The site posed a problem of mixed chemistry: a few nonpolar side chains lay among many charged ones, mostly acidic, on a largely helical surface. A binder had to cover the former while finding partners for the latter or leaving them in water. The target was an ArsR family transcriptional regulator from Verrucomicrobiota, and the binder was a 118-residue nanobody. All structures and outcomes here were computed, and none came from an assay.

Target sequence: MTTAKIDLFTDKQVELSRFARSLSHPARIAIVGLLQESEKMSCSEIVEALPLAQATVSQHLKALRESGLVSGESCGTQVCYSLVPDQIRDFCSEFRKMLGQ

Starting nanobody: QVQLVETGGGLVQPGGSLKLSCAASGSTRYIFRMGWYRQAPGKQRELVATMRAEVIIDSEDSVKGRFTISRDNAKNTVYLQMNSLKPEDTAVYYCNASLSPFSEEKYWGQGTQVTVSS

The two are predicted to dock like this:
């Protein structure tokens, strides 16, 4: 929807697809699990908890932020990341409706 | 309910710059989409730039390279930095927000006037 123009799909279909894509990597699932347990974490704290390079973690965080599943905000001189419960709830509700009305 | 308040409009000479701000308040903690629309006299409201979560989603070609949208999540505030302003940019600029990609409900500010004199 952003730069590629394919208006053959509804906004809900596009947004569901983007949200699902953000979770289509096991590293991103692991990051979500960490953030669920630890309300918020900096990139360096996430790197410390996972066997991944900092550049790789940063890439995954960017993907999660782009879907709205994860948000970043200032915490001192760093950026801290946290889950966005309202967006997660809305996604789960819409995804469930699509599959099993 | 979300209330949106725009500030930063005004009169500026061609080639000048302005920075618009839109602060959101109310019962929501996170606002999924925030953006800017504008309406010139006698014209329909049109998209200027919109930001989904923390990513720029869309902006009108005529403003690309001149206008920059950004967001401060901690303040629930979206900004529009407008550079190299032209008389054609004269309009009322409206802030827009939606809480969810799956809801049709959208919130609008009252607008702020931008006038580029020539």
């Amino acid at each position: 929807m952003t730069t590629a123009k394919i208006d053959l799909f509804t906004d809900k279909q596009v947004e569901l697809s983007r949200f699902a894509r953000s979770l289509s990597h096991p590293a991103r699932i692991a990051i979500v699990g960490l953030l669920q347990e630890s309300e918020k974490m900096s990139c360096s704290e996430i790197v410390e908890a996972l066997p991944l390079a900092q550049a790789t973690v940063s890439q995954h965080l960017k993907a999660l932020r782009e879907s709205g599943l994860v948000s970043g905000e200032s915490c001192g001189t760093q950026v801290c990341y946290s889950l966005v419960p309202d967006q997660i709830r809305d996604f789960c509700s819409e995804f469930r409706k699509m599959l099993g009305q | 309910q979300v209330q949106l308040v725009e500030t930063g409009g005004g009169l500026v000479q061609p080639g000048g710059s302005l920075k618009l701000s839109c602060a959101a308040s109310g019962s929501t903690r996170y606002i999924f989409r925030m953006g800017w629309y504008r309406q010139a006299p006698g014209k329909q409201r049109e998209l200027v730039a919109t930001m989904r979560a923390e990513v720029i989603i869309d902006s009108e070609d005529s403003v690309k390279g001149r206008f920059t949208i950004s967001r401060d999540n901690a303040k629930n505030t979206v900004y529009l930095q407008m550079n190299s302003l032209k008389p054609e940019d004269t309009a009322v600029y409206y802030c827009n927000a939606s809480l969810s990609p799956f809801s049709e409900e959208k919130y609008w500010g009252q607008g702020t006037q931008v006038t580029v004199s020539s």

Residues were numbered sequentially along each chain, not by an antibody convention. In the starting model, all three binding loops (CDR1, CDR2 and CDR3) reached the target. The binder's Arg33 and Arg52 formed salt bridges with target Glu15, and its Glu54 formed another with target Arg65.

Trial 1 put lysine in place of Phe102, a CDR3 residue whose ring lay against target Glu15, Leu16, Asp90, Phe91 and Glu94. The substitution was predicted to make the nanobody bind worse, and the starting design remained the running best. No reliable bound arrangement emerged. Despite the nearby acids, this spot probably needed a broad nonpolar face more than a positive charge.

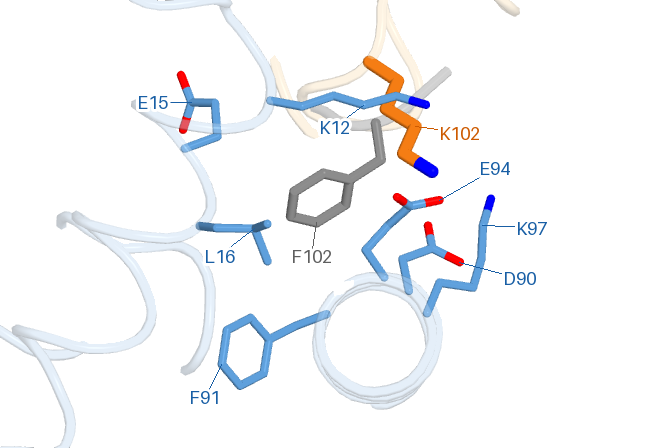
Lysine (orange) in place of Phe102 (gray), overlaid on the earlier pose, with target residues including Leu16, Phe91 and Glu94 in blue. The close-ups each come from a single predicted structure, whose polar contacts are dashed; the text counts only contacts that most of the models share.

Trial 2 put lysine in place of Ile57, a CDR2 residue with no lasting target contact. For predicted binding this was detrimental, and isoleucine stayed. The variant could not be placed on the target with confidence. No lost contact explained the result, though isoleucine may have supported the loop's shape.

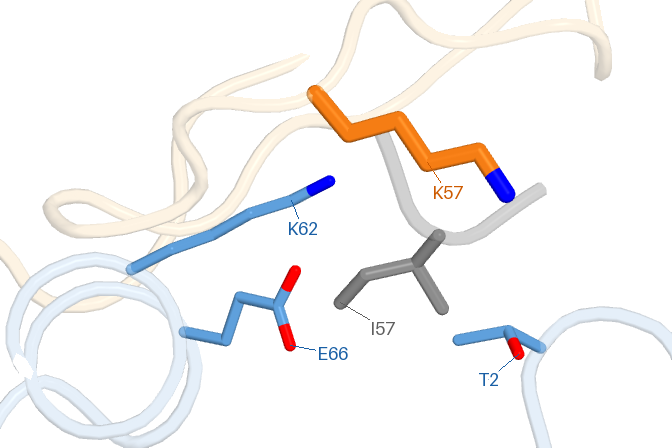
Lysine in place of Ile57, overlaid on the earlier pose, with target Thr2, Lys62 and Glu66.

Trial 3 put alanine in place of Pro101, which sat in CDR3 against target Glu15. The predicted outcome was a gain of affinity, and the variant became the running best. Alanine kept that contact and added a backbone hydrogen bond to target Gln87. The binder's Ser100 also bonded to that glutamine, and its Phe32 reached target Gly68. Removing proline's ring freed a backbone NH and relaxed the loop, either of which could have improved the fit.

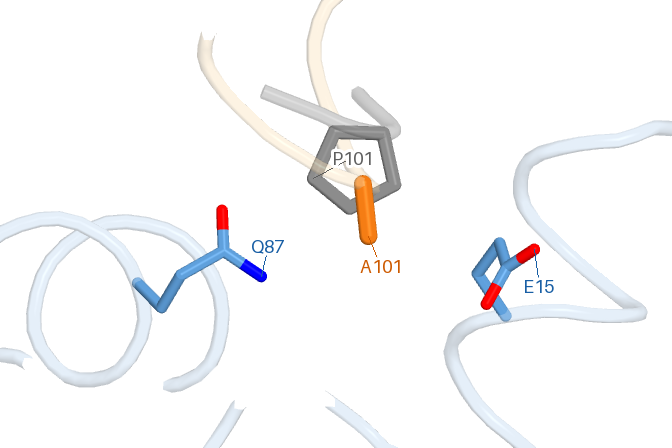
Alanine in place of Pro101, with target Glu15 and Gln87.

Trial 4 put leucine in place of Val55, a CDR2 residue resting on target Arg65 and Glu66. With leucine, the nanobody was expected to bind much as before, so valine was retained. Leucine touched the same two residues, suggesting that its extra carbon found little more to cover on their aliphatic stems.

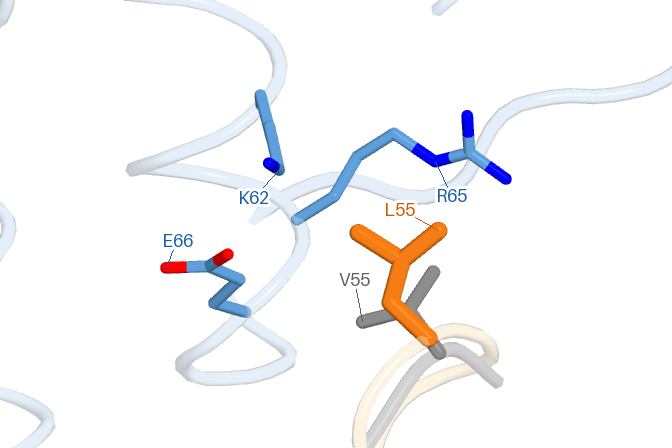
Leucine in place of Val55, with target Lys62, Arg65 and Glu66.

Trial 5 combined glutamate in place of Val55, proline in place of Ile56 and proline in place of Ala101. Val55 had touched target Arg65 and Glu66, Ile56 target Glu66, and Ala101 target Glu15 and Gln87. The modelled variant looked like a far worse binder than the running best and was dropped. It had no dependable pose. Undoing the earlier alanine gain probably contributed, but the three effects could not be separated.

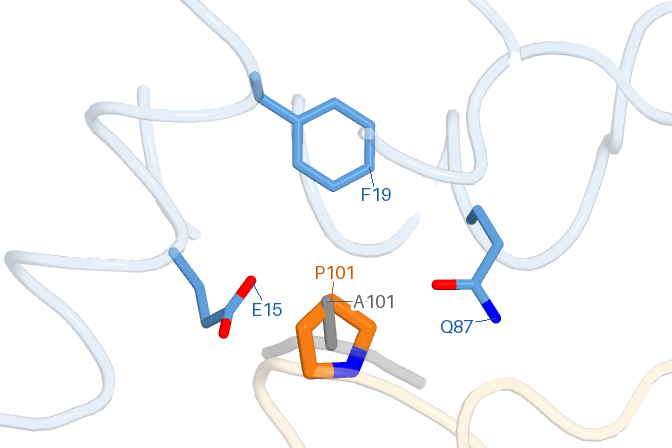
Proline in place of Ala101, with target Glu15, Phe19 and Gln87.

Trial 6 tested only proline in place of Ile56, the CDR2 residue beside target Glu66. The binder was predicted to be looser than the running best, which stood. Its placement was uncertain, perhaps because proline distorted the backbone. The loss was smaller than in trial 5, implying that the other substitutions there had added to the damage.

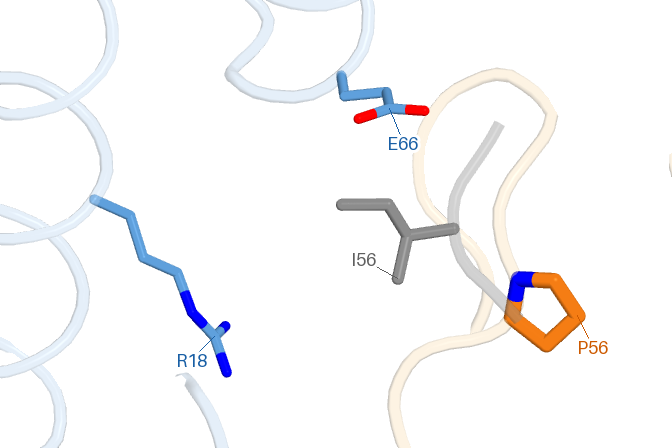
Proline in place of Ile56, with target Arg18 and Glu66.

Trial 7 put leucine in place of Phe102, which by then touched target Phe19 as well as its original partners. This made the nanobody bind worse in the prediction, and phenylalanine stayed. No convincing complex was obtained. Taken with the lysine result, this suggested that the ring's size and flatness mattered beyond simple hydrophobicity.

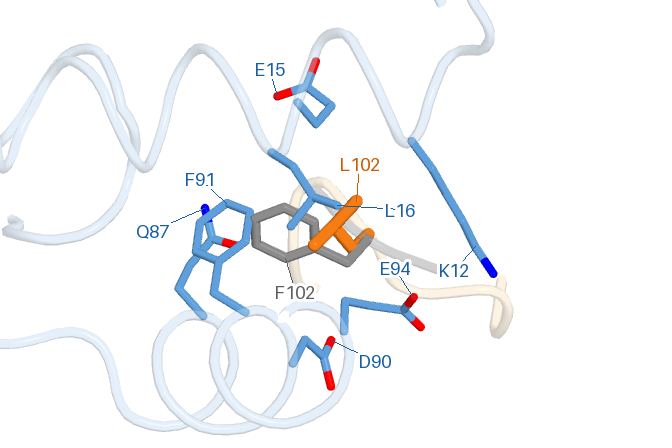
Leucine in place of Phe102, with target residues including Glu15, Leu16 and Phe91.

Trial 8 put isoleucine in place of Ser98, a CDR3 residue without a consistent target partner. As far as computed binding went, it was neutral and was not kept. Isoleucine found no partner either. The salt bridge from binder Arg33 to target Glu15 disappeared, a hint that this pairing was dispensable.

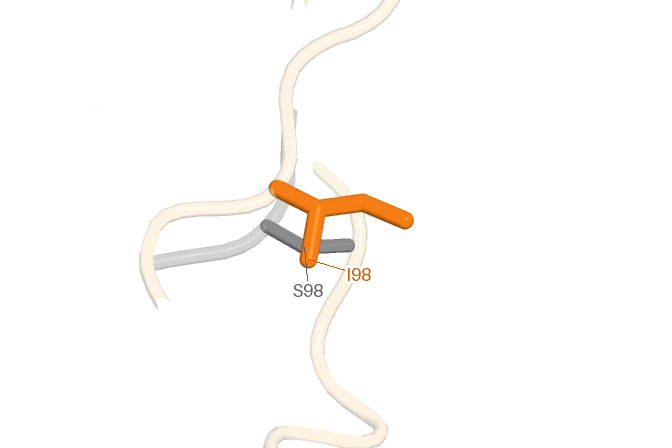
Isoleucine in place of Ser98, with no target residue near enough to draw.

Trial 9 put phenylalanine in place of Leu99, a CDR3 residue that only grazed target Gln87 in the running best. The prediction was a large gain of affinity, and the substitution was carried forward. Phe99 hydrogen-bonded to that glutamine through its backbone. Binder Phe32 moved from target Gly68 to Phe19, binder Arg52 bonded to the backbone of target Ser67, and binder Glu54 settled against target Arg65 while losing its bond to target Ser71. Binder Ala53 left target Glu66. With no contact made by the ring itself, the benefit may have come from reseating the loops.

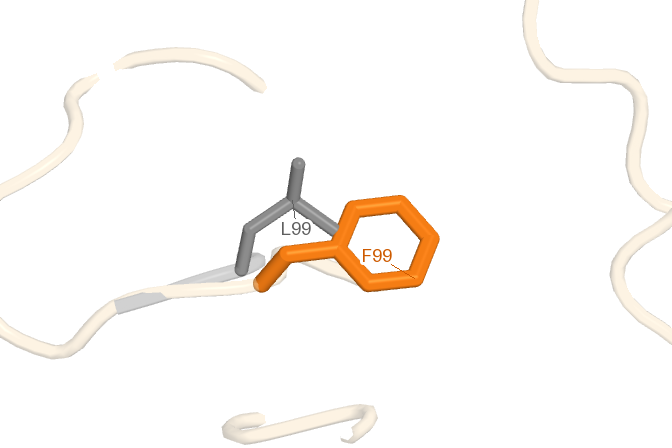
Phenylalanine in place of Leu99, with no target residue within drawing range.

Trial 10 put tyrosine in place of Arg33, the CDR1 residue salt-bridged to target Glu15. With tyrosine, the modelled nanobody bound about as avidly as before, and arginine was retained. Tyrosine hydrogen-bonded to the same glutamate, so a neutral donor apparently served as well as a charged one.

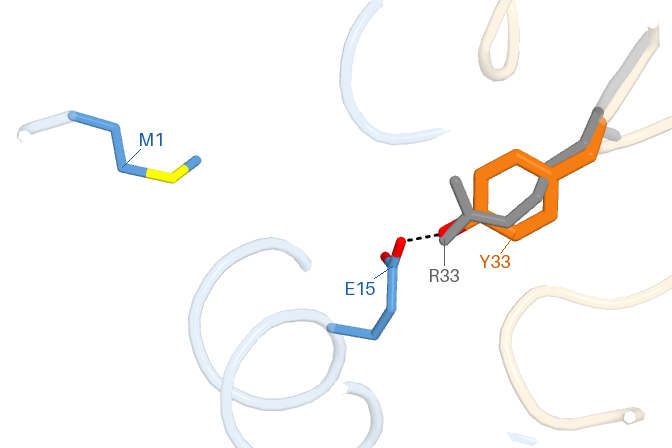
Tyrosine in place of Arg33, with target Met1 and Glu15.

Trial 11 put serine in place of Thr28, a CDR1 residue that made no persistent contact. In the prediction, the variant looked neither better nor worse than the running best and was set aside. Serine also stayed off the target, although binder Glu54 gained a hydrogen bond to the backbone of target Gly72. Threonine's methyl group seemed unimportant.

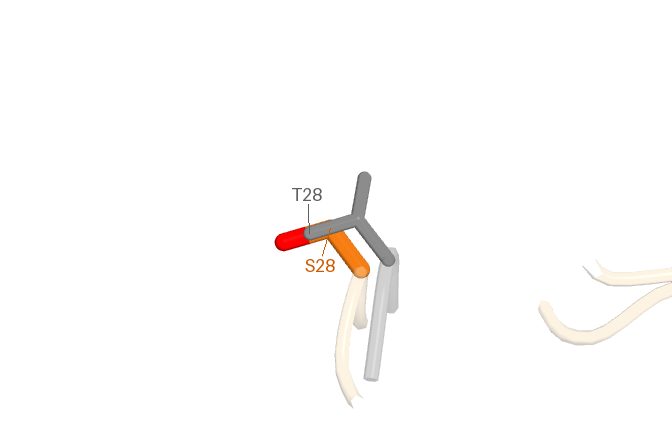
Serine in place of Thr28, with no target residue close enough to show.

Trial 12 changed CDR1 with leucine in place of Ile31, leucine in place of Phe32 and valine in place of Met34. Only Phe32 had made steady contacts, with target Phe19 and Gln87. The binder was predicted to be tighter and became the running best. Leu32 kept just the glutamine contact, and the other two positions still made none. Binder Tyr30 gained packing against target Gln87, as did framework Ala74 against target Glu73. Binder Arg29 lost its salt bridge to target Asp86, Tyr30 its contact with target Ser71, and Ala101 its backbone bond to target Gln87. The loop may have repacked, but no single substitution could be credited.

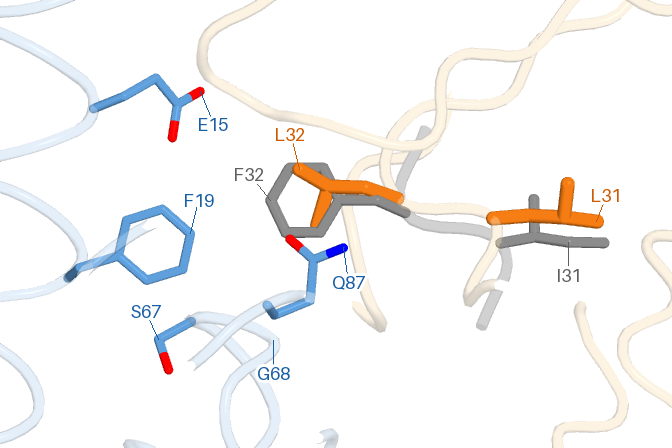
Leucines in place of Phe32 and Ile31, with target residues including Phe19, Gly68 and Gln87.

Trial 13 put lysine in place of Ala101, then nestled against target Glu15 and Phe19. This was predicted to weaken binding, and alanine stayed. Lysine touched only the glutamate, without forming a salt bridge. Binder Arg29 paired with target Asp90, but the binder's Arg33, Ser100 and Phe102 lost their respective links to target Glu15, Asp90 and Phe91. The long side chain probably crowded a space suited to a small one.

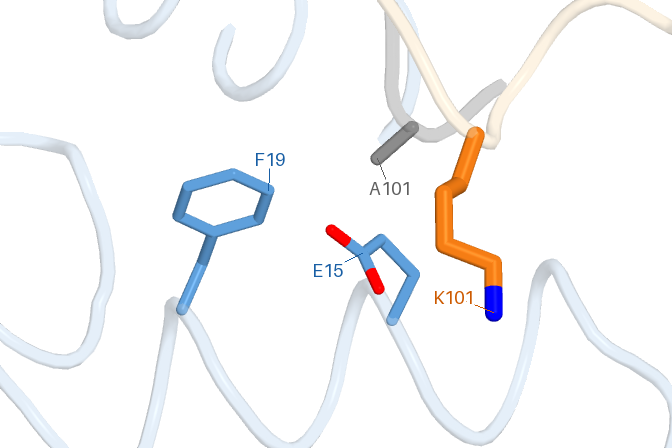
Lysine in place of Ala101, with target Glu15 and Phe19.

Trial 14 put leucine back in place of Phe99, whose backbone bonded to target Gln87. For predicted binding the reversal was neutral, and phenylalanine was retained. Leucine kept the bond, while binder Arg29 gained salt bridges to target Asp86 and Asp90. Those bridges or the altered CDR1 may have compensated, so the large benefit in trial 9 appeared to depend on context.

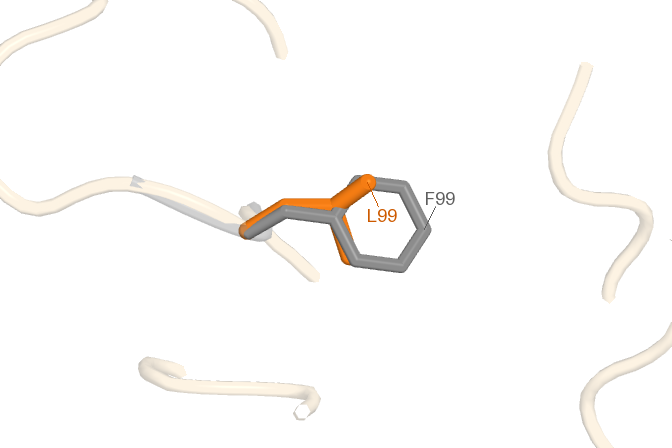
Leucine in place of Phe99, with no target residue near enough to draw.

Trial 15 put asparagine in place of Val55, which leaned on target Glu66. The predicted outcome was a large loss of affinity, leaving the running best unchanged. No trustworthy pose was found. Since leucine had been tolerated, polarity was a likelier cause than size: an amide would be costly to strip of water without a hydrogen-bonding partner.

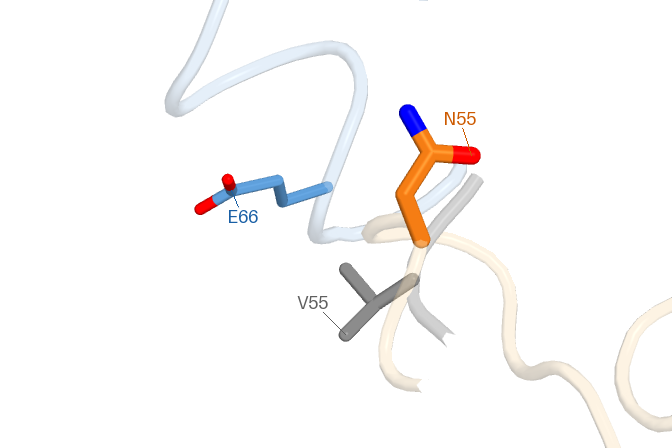
Asparagine in place of Val55, overlaid on the earlier pose, with target Glu66.

Trial 16 combined histidine in place of Leu32, threonine in place of Arg52 and arginine in place of Val55. Leu32 had touched target Gln87, and Val55 target Glu66. Arg52, in CDR2, had paired with target Glu15, lain against target Arg18 and bonded to the target backbone at Glu66 and Ser67. With these substitutions, the nanobody was expected to bind far less avidly, and none was kept. Its position on the target was unresolved. Losing either the arginine network or the nonpolar valine could have contributed.

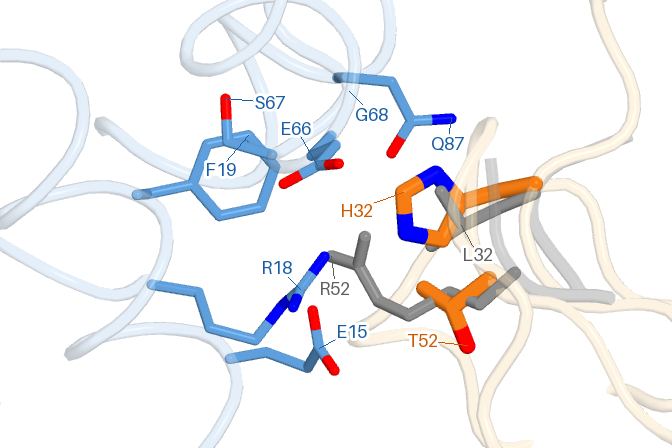
Threonine in place of Arg52 and histidine in place of Leu32, with target residues including Glu15, Arg18, Glu66 and Gln87.

Trial 17 combined tyrosine in place of Arg33, asparagine in place of Val55 and isoleucine in place of Ala101. The arginine had paired with target Glu15, the valine had touched target Glu66, and the alanine target Glu15 and Phe19. The computed variant looked far worse than the running best and was discarded. Tyr33 hydrogen-bonded to target Glu15 and Arg18, Asn55 scarcely reached target Glu66, and Ile101 kept only target Glu15. Binder Ser100 and Phe102 lost target Asp90, and binder Ala74 lost target Glu73. Asparagine alone had caused a large drop and may have sufficed here, leaving isoleucine's effect unknown.

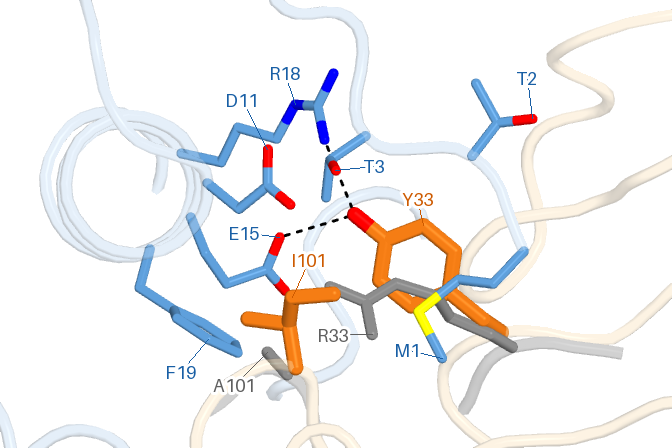
Isoleucine in place of Ala101 and tyrosine in place of Arg33, with target residues including Glu15, Arg18 and Phe19.

Trial 18 put aspartate in place of Arg52, the CDR2 link to target Glu15, Arg18, Glu66 and Ser67. The binder was predicted to be far looser than the running best, and arginine stayed. No bound geometry could be assigned with confidence. Aspartate might have attracted target Arg18, but repulsion from target Glu15 and the loss of a long hydrogen-bond donor probably dominated.

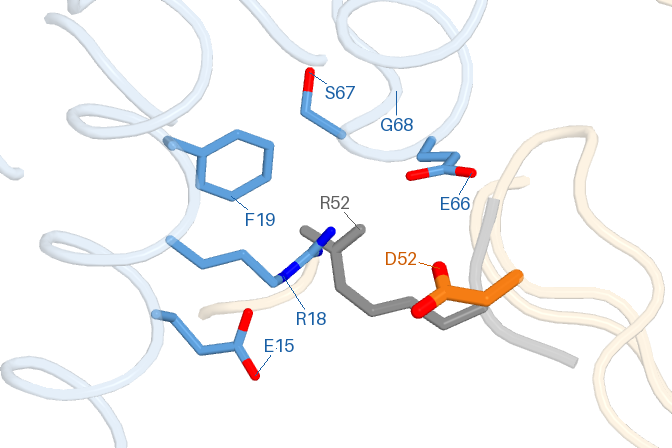
Aspartate in place of Arg52, with target residues including Glu15, Arg18, Glu66 and Ser67.

Trial 19 put glutamate in place of Tyr30, a CDR1 residue that covered target Val84 and Gln87 and bonded through its backbone to target Asp86. The substitution made predicted binding worse and was not kept. Glutamate retained only the valine contact. Binder Arg29 gained contacts with target Asp86 and Asp90, but binder Arg33 approached the like-charged target Arg18, and framework Asn73 lost its bond to the backbone of target Gly72. An acid probably replaced the ring poorly so close to target Asp86.

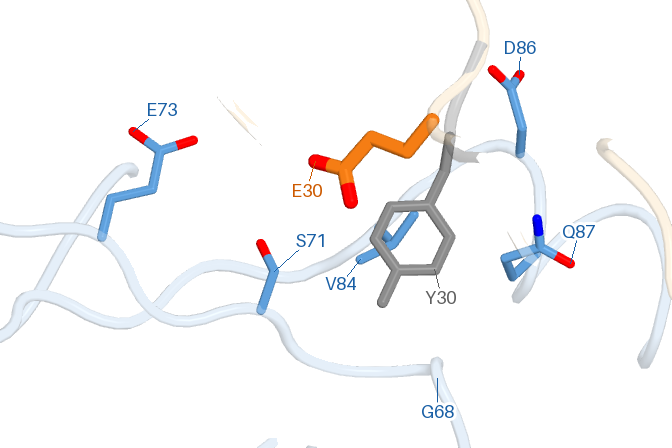
Glutamate in place of Tyr30, with target residues including Val84, Asp86 and Gln87.

The best design overall was the one from trial 12, differing from the start by Leu31, Leu32, Val34, Phe99 and Ala101. It was predicted to bind far better than the starting nanobody, and its interface was modelled with confidence.

Final nanobody: QVQLVETGGGLVQPGGSLKLSCAASGSTRYLLRVGWYRQAPGKQRELVATMRAEVIIDSEDSVKGRFTISRDNAKNTVYLQMNSLKPEDTAVYYCNASFSAFSEEKYWGQGTQVTVSS

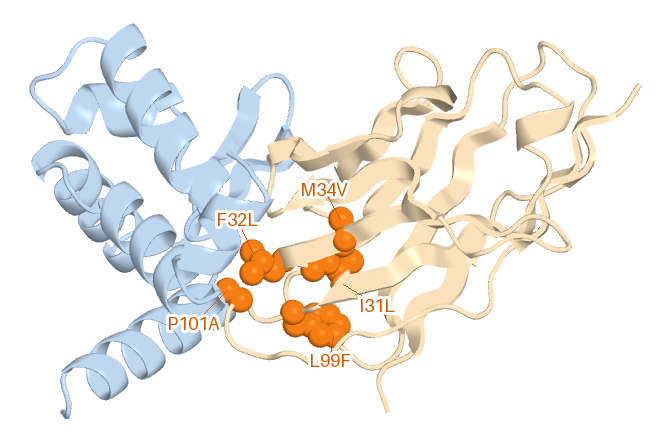
The whole final complex, with the target pale blue, the binder pale orange and side chains that differ from the start as orange spheres.

For this target, the predictions favored a binder built around four side chains. Phe102 supplied an aromatic ring for the patch formed by target Leu16, Phe19 and Phe91. Arg52 supplied a long, positive donor for target Glu15 and the backbone of target Glu66 and Ser67. Position 55 called for a nonpolar residue, valine or leucine, against target Glu66, and Tyr30 provided a ring over target Val84 and Gln87. Around these, the models preferred a small alanine at binder position 101 and accepted either arginine or tyrosine as a donor at 33. They also favored the three CDR1 substitutions as a set, and phenylalanine at 99 in one background, though leucine matched it in another.

The predictions argued against proline at binder positions 56 and 101, a polar amide at 55, acids at 30 and 52, and leucine at 102. They also discouraged adding positive charge merely because the site was acidic: lysine at 57, 101 or 102 lowered predicted affinity each time it replaced a nonpolar side chain.